# Substitutions in an antibody Fv against ribosomal protein uL24

The target was large ribosomal subunit protein uL24 from Acinetobacter baumannii.

Target sequence: MAKIKKGDQVIVIAGKEKGKQGTVLSVSEDRVKVEGLNLVKKHQKPNRVTGAEGGIVTQEASLHISNVAILNATTQKADRVGYQVIDGVKTRVYKSTGESVAVAK

Starting Fv, with heavy and light chains each numbered sequentially: VH: QVQLVQSGAEVKKPGASVKVSCKASGYTFISSALHWVRQAPGQGLEWMGYISPLIGKTKYAQNFQDRVTMTRDTSISTAYMELSRLRSDDTAVYYCARMRFLPGRPPDNYWGQGTTVTVSS VL: DIVMSQSPSSLSASVGDRVTITCKSSQSLQSSGNNKNYLAWYQQKPGKSPKLLIYWASTRASGVPDRFSGSGSGTDFTLTISSLQPEDFATYYCQQFGDRWTFGQGTKLEIK

Computed backbone of the complex, before any changes:
């Protein structure tokens, strides 16, 4: 069970983007993309099938997952993800408070 | 639907203690912190602290640190706030509340009905 | 602790008036990490629990009429009611939120 998932609110705890926060867009092995963070420019080729015109686009490059932490919805601070079985389901919890990790509605 | 139902009104003498209960239903009690907020007659809202029920983690407002104790009984989905060494200026309505703020989503926003505590000699 | 100061303490206004209530914090409520202001506004009527109106300084809570708006940043915040209605007679509180909460002392709005 992955500790950080798509849709989580995270804060960067190390590296260039330290202190910035955002929503996880994707998780791939040991890396994450976070909305609005680690922006790079990429040359995108035209695609005749979809009608895409191509050009230079700005998009999120990945960050190593060890450089992000979950944002605790109660304390508003960086926290770690733990696990608890709640109603028969293994559930992610904030380690410092024991609350369930807030999920998007 | 989420409900927070509090215990009934209490009348106490100075020096006594009071223990107010807050029974939760409509959500998984142990998954979310509960805050306590009081309001003296004609006065504003005053935060007292919170408890996170799974591990019993608490944080108290500084001016209540030495008199307040927040506990819970997870088997009956109930949180408690105990205030000791009562004074007449502890006369207030005491609320429990579930509220979490996270960017990008609406907050939870649920309050108990309030419990009136009167401290008089 | 962060101190929250509201102004005015009370005011009287007529139905249809535009009213403003201000709130100042003793330190900035704006996070450098997300640029959001950790400020909420509540409405409370006598004998009732508080009702959340505004969070993140300017976002209306669900079911709150459009006449309520919040603005400001850093240490200075404003709640505005653009056209006062009879049901808006209440006391209004600002609140900073984080690991600890602090409320303003309240503003009582009386309708003439």
């Amino acid at each position: 069970m992955a500790k950080i998932k798509k849709g989580d609110q995270v804060i960067v705890i190390a590296g260039k983007e330290k202190g910035k926060q955002g929503t996880v867009l994707s998780v791939s092995e040991d890396r994450v993309k976070v909305e609005g963070l680690n922006l790079v420019k990429k040359h995108q080729k035209p695609n005749r099938v979809t009608g895409a015109e191509g050009g230079i686009v700005t998009q999120e490059a990945s960050l190593h997952i060890s450089n992000v932490a979950i944002l605790n919805a109660t304390t508003q601070k960086a926290d770690r993800v733990g696990y608890q079985v709640i109603d028969g389901v293994k559930t992610r919890v904030y380690k410092s408070t024991g609350e369930s990790v807030a999920v998007a509605k | 639907q989420v409900q927070l139902v509090q215990s009934g009104a209490e009348v106490k003498k100075p020096g006594a203690s009071v223990k107010v209960s807050c029974k939760a239903s409509g959500y998984t009690f142990i998954s979310s912190a509960l805050h306590w907020v009081r309001q003296a007659p004609g006065q504003g809202l005053e935060w007292m602290g919170y408890i996170s029920p799974l591990i019993g983690k608490t944080k108290y407002a500084q001016n209540f640190q030495d008199r307040v104790t927040m506990t819970r009984d997870t088997s009956i989905s109930t949180a408690y706030m105990e205030l000791s060494r009562l004074r007449s200026d502890d006369t207030a309505v005491y609320y429990c509340a579930r509220m979490r703020f996270l960017p990008g989503r609406p907050p939870d926003n649920y309050w108990g009905q309030g419990t009136t505590v009167t401290v008089s000699s | 602790d962060i101190v929250m100061s509201q102004s005015p303490s009370s005011l009287s206004a007529s139905v249809g008036d535009r009213v403003t209530i201000t709130c100042k914090s003793s330190q900035s409520l704006q996070s450098s990490g997300n640029n959001k202001n950790y400020l909420a506004w509540y409405q409370q009527k006598p004998g009732k629990s508080p009702k959340l109106l505004i969070y993140w300084a300017s976002t209306r809570a669900s079911g709150v009429p459009d006449r309520f708006s919040g603005s400001g940043s850093g240490t200075d915040f404003t709640l505005t009611i653009s056209s006062l209605q009879p049901e808006d007679f209440a006391t209004y509180y600002c609140q900073q939120f984080g690991d600890r909460w602090t409320f303003g002392q309240g503003t009582k709005l009386e309708i003439k």

No binding measurements entered this work; every structure and outcome was predicted.

## Variant 1: light 35

Glutamine went in place of light Asn35, which had no lasting target contact. In the predictions, the substitution seemed inconsequential for binding. Glutamine found no steady partner either, which probably explained the result, and the starting design remained the parent sequence.

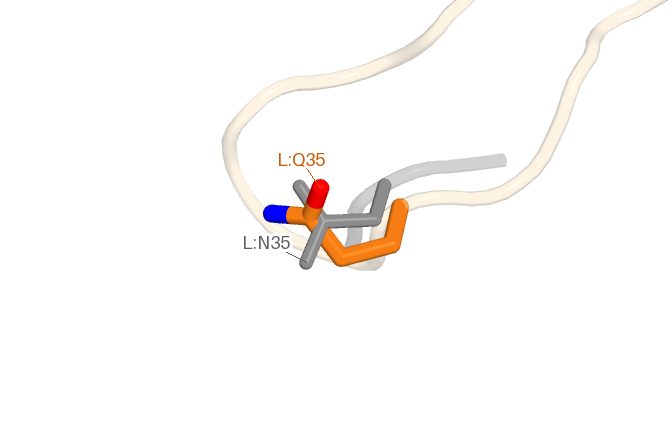
Glutamine (orange) in place of light Asn35 (gray), with no target residue (blue in other close-ups) near enough to draw. In every panel, a dashed line is a polar contact in that particular model; the text goes by what most predictions agree on, which may be fewer bonds.

## Variant 2: light 38

Asparagine went in place of light Tyr38, which lay against target Gln76. This shifted predicted binding unfavorably and was discarded. The shorter side chain only grazed Gln76, suggesting that this parent sequence depended on the packing there.

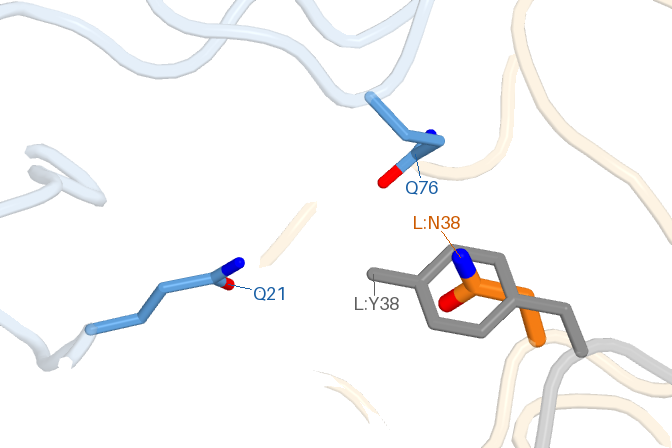
Asparagine in place of light Tyr38, near target Gln21 and Gln76.

## Variant 3: light 34

Glutamine went in place of light Asn34, which touched and hydrogen-bonded to target Gln21. Were it adopted, the target was expected to be held about as tightly, so the parent sequence stayed. Glutamine reached target Lys20 and the Gln21 backbone, but losses elsewhere, including the salt bridge from light Asp99 to target Lys77, may have offset this.

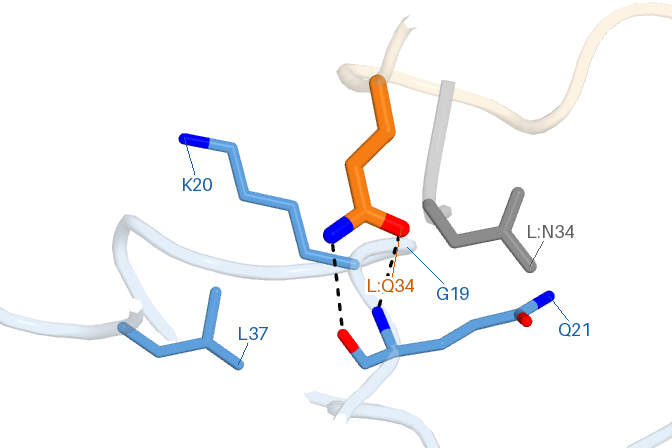
Glutamine in place of light Asn34, with the old binder overlaid on the new pose, near target Lys20 and Gln21.

## Variant 4: light 36

Tyrosine went in place of light Lys36, a CDR-L1 residue without a steady target partner. It seemed strongly favorable to predicted binding and joined the parent sequence.

The ring lay over Gln21 and Gly22 in a target strand. Glycine leaves the backbone accessible, and a flat ring probably covered that surface better than a flexible, charged lysine could. Neighboring contacts also changed: light Tyr38 gained a hydrogen bond to target Gln21, light Gly33 lost one, and light Asn34 switched to target Lys20 and the Gln21 backbone.

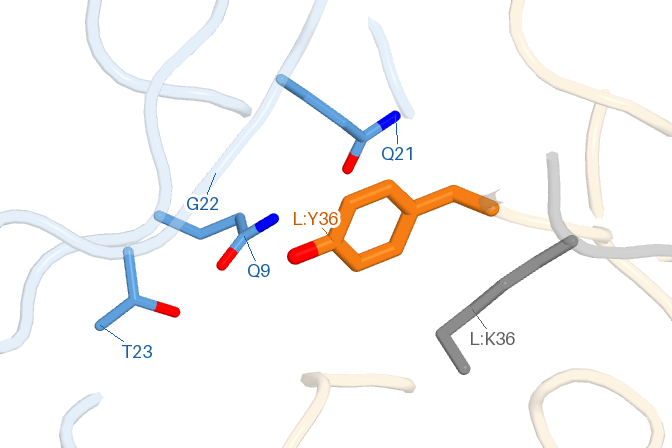
Tyrosine in place of light Lys36, near target Gln9, Gln21, Gly22 and Thr23.

## Variant 5: heavy 52 and 100, light 36

Alanine went in place of heavy Ser52, lysine in place of heavy Arg100, and phenylalanine in place of light Tyr36. On the target, serine had hydrogen-bonded to the Thr97 backbone and arginine to the Ser100 backbone, while tyrosine had covered Gln21 and Gly22.

The set left computed binding about where it was and was not kept. Both bonds disappeared, but alanine touched target Thr97, lysine Ala73 and phenylalanine Gln21, so packing may have sufficed.

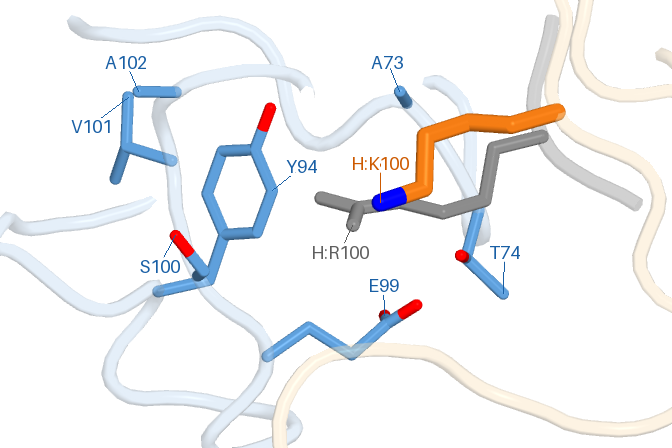
Lysine in place of heavy Arg100, near target Ala73, Ser100 and Ala102.

## Variant 6: heavy 100

Lysine alone went in place of heavy Arg100, which touched target Ala102 besides bonding to the Ser100 backbone. If it were adopted, the modelled hold on the target would be about equally tight, so arginine stayed. Lysine preserved the backbone bond and traded Ala102 for target Ala73, apparently an even exchange between long, positive side chains.

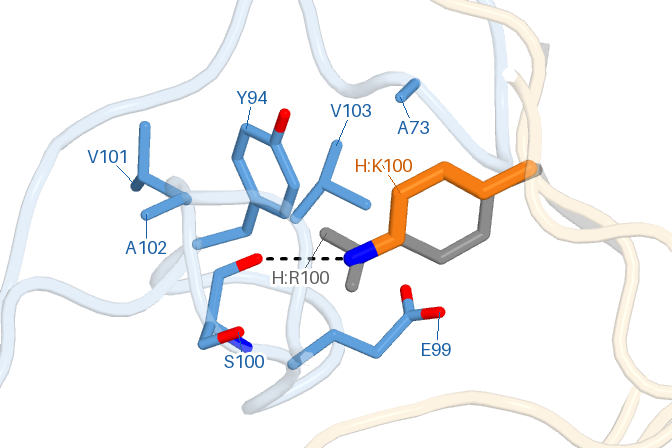
Lysine in place of heavy Arg100, near target Ala73, Glu99 and Ser100.

## Variant 7: heavy 52, light 38 and 98

Leucine went in place of heavy Ser52, phenylalanine in place of light Tyr38, and serine in place of light Gly98. The first two old residues had hydrogen-bonded to target Thr97 and Gln21, respectively, while glycine had brushed target Thr75 and Gln76.

The combination appeared unfavorable to predicted binding and was dropped. Leucine met target Thr97 and Glu99, phenylalanine retained packing against Gln76, and serine stayed marginal. Both hydrogen bonds vanished, and heavy Leu54 and Ile55 lost contacts. Leucine may have crowded CDR-H2, but no variant isolated it.

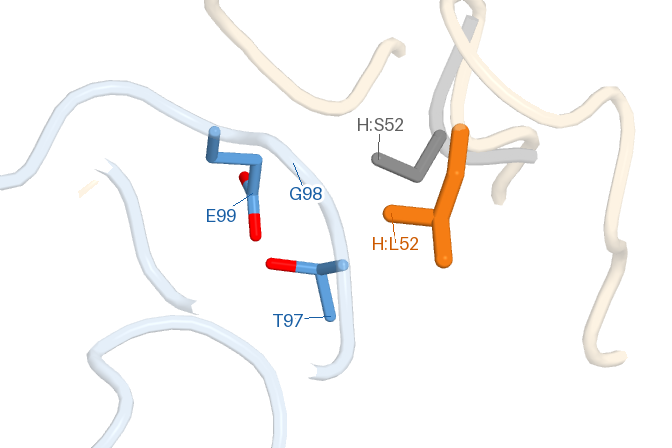
Leucine in place of heavy Ser52, near target Thr97, Gly98 and Glu99.

## Variant 8: light 38

Asparagine again went in place of light Tyr38, which now contacted both target Gln21 and Gln76. This left predicted binding roughly unchanged and was not retained. Asparagine hardly reached Gln76, while light Tyr36 picked up target Gln9. That ring, absent in variant 2, probably cushioned the loss: a substitution's cost can depend on its neighbors.

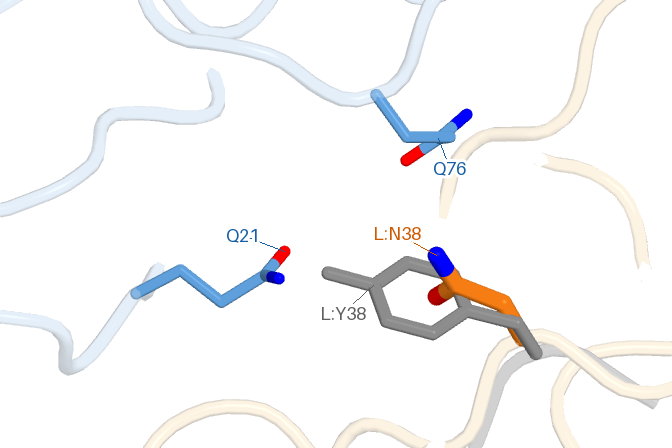
Asparagine in place of light Tyr38, beside target Gln21 and Gln76.

## Variant 9: heavy 32, 50 and 102

The heavy chain received tyrosine in place of Ser32, histidine in place of Tyr50, and phenylalanine in place of Leu102. On the target, the old residues had respectively grazed Glu99, touched Thr74, and rested against Ala102 and Val103.

With these adopted, the target was predicted to be held about as tightly, so the parent sequence stood. Tyrosine remained peripheral, histidine kept Thr74, and phenylalanine met target Ala73 and Val103. The new rings seemingly rearranged packing without adding much.

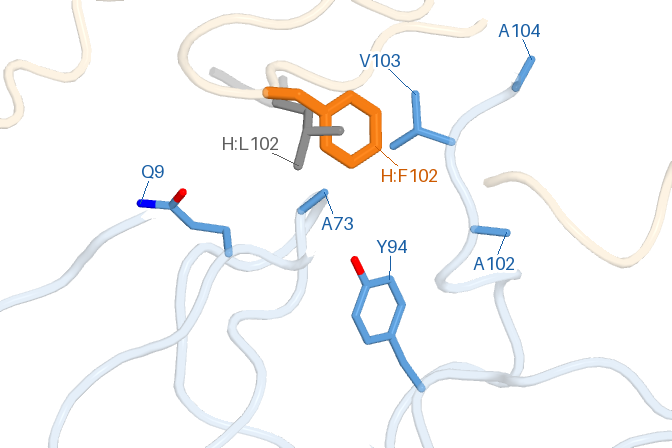
Phenylalanine in place of heavy Leu102, near target Ala73, Ala102 and Val103.

## Variant 10: heavy 30 and 52, light 35

Lysine went in place of heavy Ile30, alanine in place of heavy Ser52, and glutamine in place of light Asn35. Isoleucine had touched target Ile86, serine had bonded to target Thr97, and asparagine had lacked a steady partner.

Together they seemed slightly favorable to computed binding, and all entered the parent sequence. Lysine still touched Ile86, alanine met Thr97 without the hydrogen bond, and glutamine stayed unengaged. Heavy Lys57 also settled against Thr97. These contacts did not clearly explain the gain, and no single substitution could be credited.

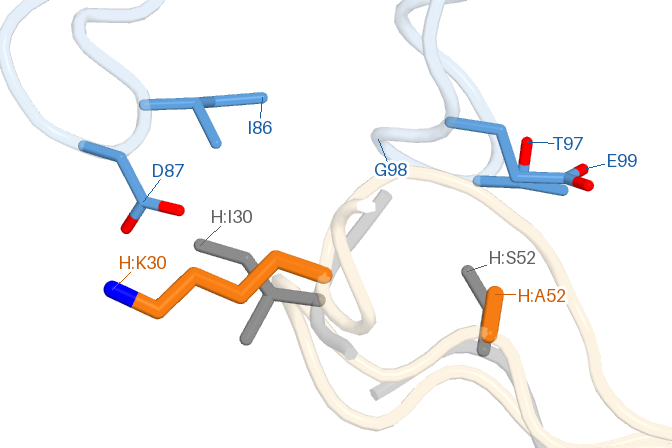
Alanine in place of heavy Ser52 and lysine in place of heavy Ile30, near target Ile86, Asp87 and Thr97.

## Variant 11: heavy 100

Serine went in place of heavy Arg100, which hydrogen-bonded to target Ser100 and touched target Ala102. This probably shifted predicted binding unfavorably, and arginine was retained. Serine contacted only target Ala73, while heavy Leu102 lost target Ala102 and Val103. The side chain may have been too short to reach polar partners.

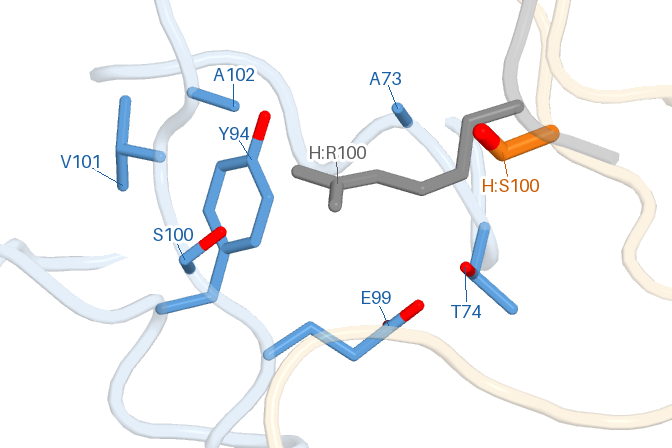
Serine in place of heavy Arg100, near target Ala73, Ser100 and Ala102.

## Variant 12: light 38

Arginine went in place of light Tyr38, which bonded to target Gln21 and lay against target Gln76. With it adopted, the target was predicted to be held slightly more tightly, and this became the parent sequence.

Arginine gave up the Gln21 bond but, unlike asparagine, kept the Gln76 packing, probably through its length. New hydrogen bonds from light Ser31 and Asp99 to the target backbone, at Gly19 and Thr75 respectively, may have supplied the gain.

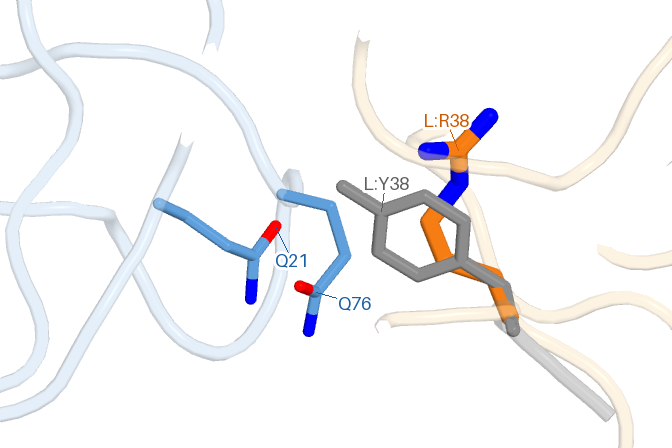
Arginine in place of light Tyr38, near target Gln21 and Gln76.

## Variant 13: heavy 30, 32 and 102

The heavy chain received threonine in place of Lys30, tyrosine in place of Ser32, and isoleucine in place of Leu102. On the target, lysine had touched Ile86, serine had skimmed Glu99, and leucine had spanned Ala102 to Ala104.

The set seemed inconsequential for modelled binding and was left out. Threonine and tyrosine made only glancing contacts, and isoleucine met target Ala73 and Ala102. Heavy Thr28 took over the Ile86 contact, perhaps compensating.

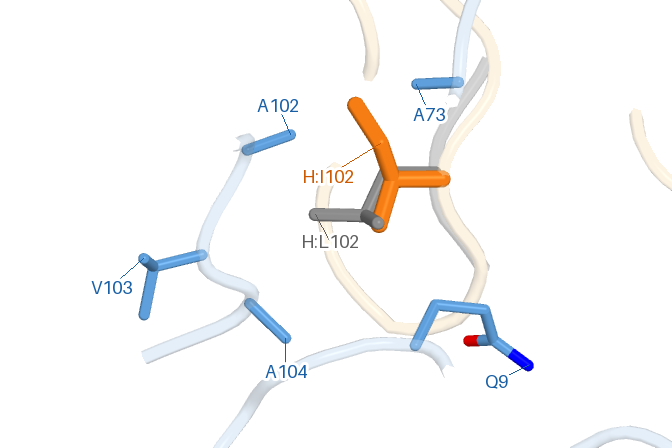
Isoleucine in place of heavy Leu102, near target Ala73, Ala102 and Val103.

## Variant 14: heavy 31

Glutamine went in place of heavy Ser31, whose backbone hydrogen-bonded to target Ser100. It left predicted binding about where it was, and serine stayed. Glutamine added packing against target Ile86 and Ser100 while preserving those bonds, suggesting that the backbone mattered more here than the side chain.

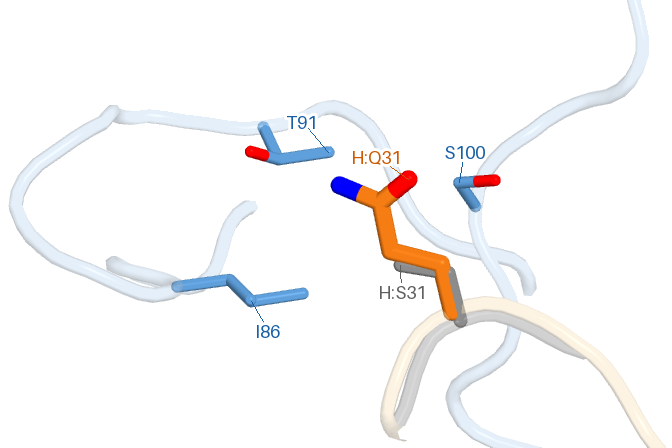
Glutamine in place of heavy Ser31, near target Ile86, Thr91 and Ser100.

## Variant 15: heavy 100

Glutamine went in place of heavy Arg100, which still engaged target Ser100 and Ala102. Were it adopted, the computed hold would be about equally tight, so the parent sequence remained. Glutamine touched target Ala73 and hydrogen-bonded to target Glu99. Alongside the lysine and serine results, this suggested that reach and polarity counted more than charge.

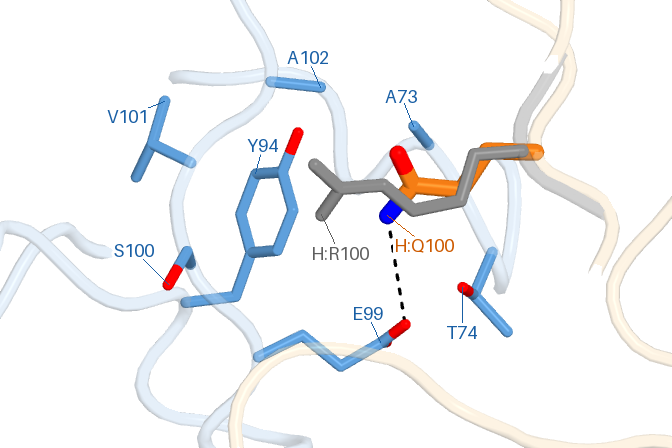
Glutamine in place of heavy Arg100, near target Ala73, Glu99 and Ser100.

## What the predictions favored

The best design carried heavy Lys30 and Ala52 with light Gln35, Tyr36 and Arg38. It was predicted to bind far better than the start, with a confidently modelled interface.

Final sequence: VH: QVQLVQSGAEVKKPGASVKVSCKASGYTFKSSALHWVRQAPGQGLEWMGYIAPLIGKTKYAQNFQDRVTMTRDTSISTAYMELSRLRSDDTAVYYCARMRFLPGRPPDNYWGQGTTVTVSS VL: DIVMSQSPSSLSASVGDRVTITCKSSQSLQSSGNQYNRLAWYQQKPGKSPKLLIYWASTRASGVPDRFSGSGSGTDFTLTISSLQPEDFATYYCQQFGDRWTFGQGTKLEIK

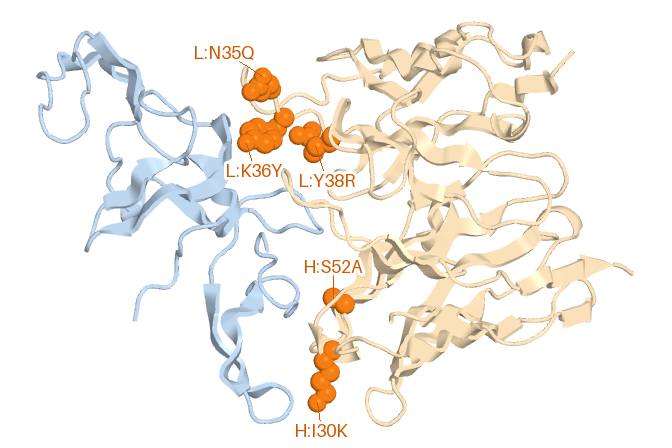
The final complex, with the target pale blue, the binder pale orange and the substituted side chains as orange spheres.

Above all, the predictions favored an aromatic ring at light 36, over target Gln21 and Gly22. At light 38 they preferred a side chain reaching target Gln76, with arginine slightly ahead of tyrosine. Nearby, light Trp56 and Phe97 also met Gln76, and acidic light Asp99 paired with target Lys77, though these were never varied.

On the heavy chain, they favored a long polar residue at 100, facing target Glu99 and Ser100. They were consistent with a small residue at heavy 52 beside target Thr97, a hydrophobic one at heavy 102 against the target's C-terminal stretch, and backbone bonding from heavy 31 to target Ser100.

They argued against the combination containing heavy Leu52, against asparagine at light 38 without Tyr36 nearby, and probably against serine at heavy 100.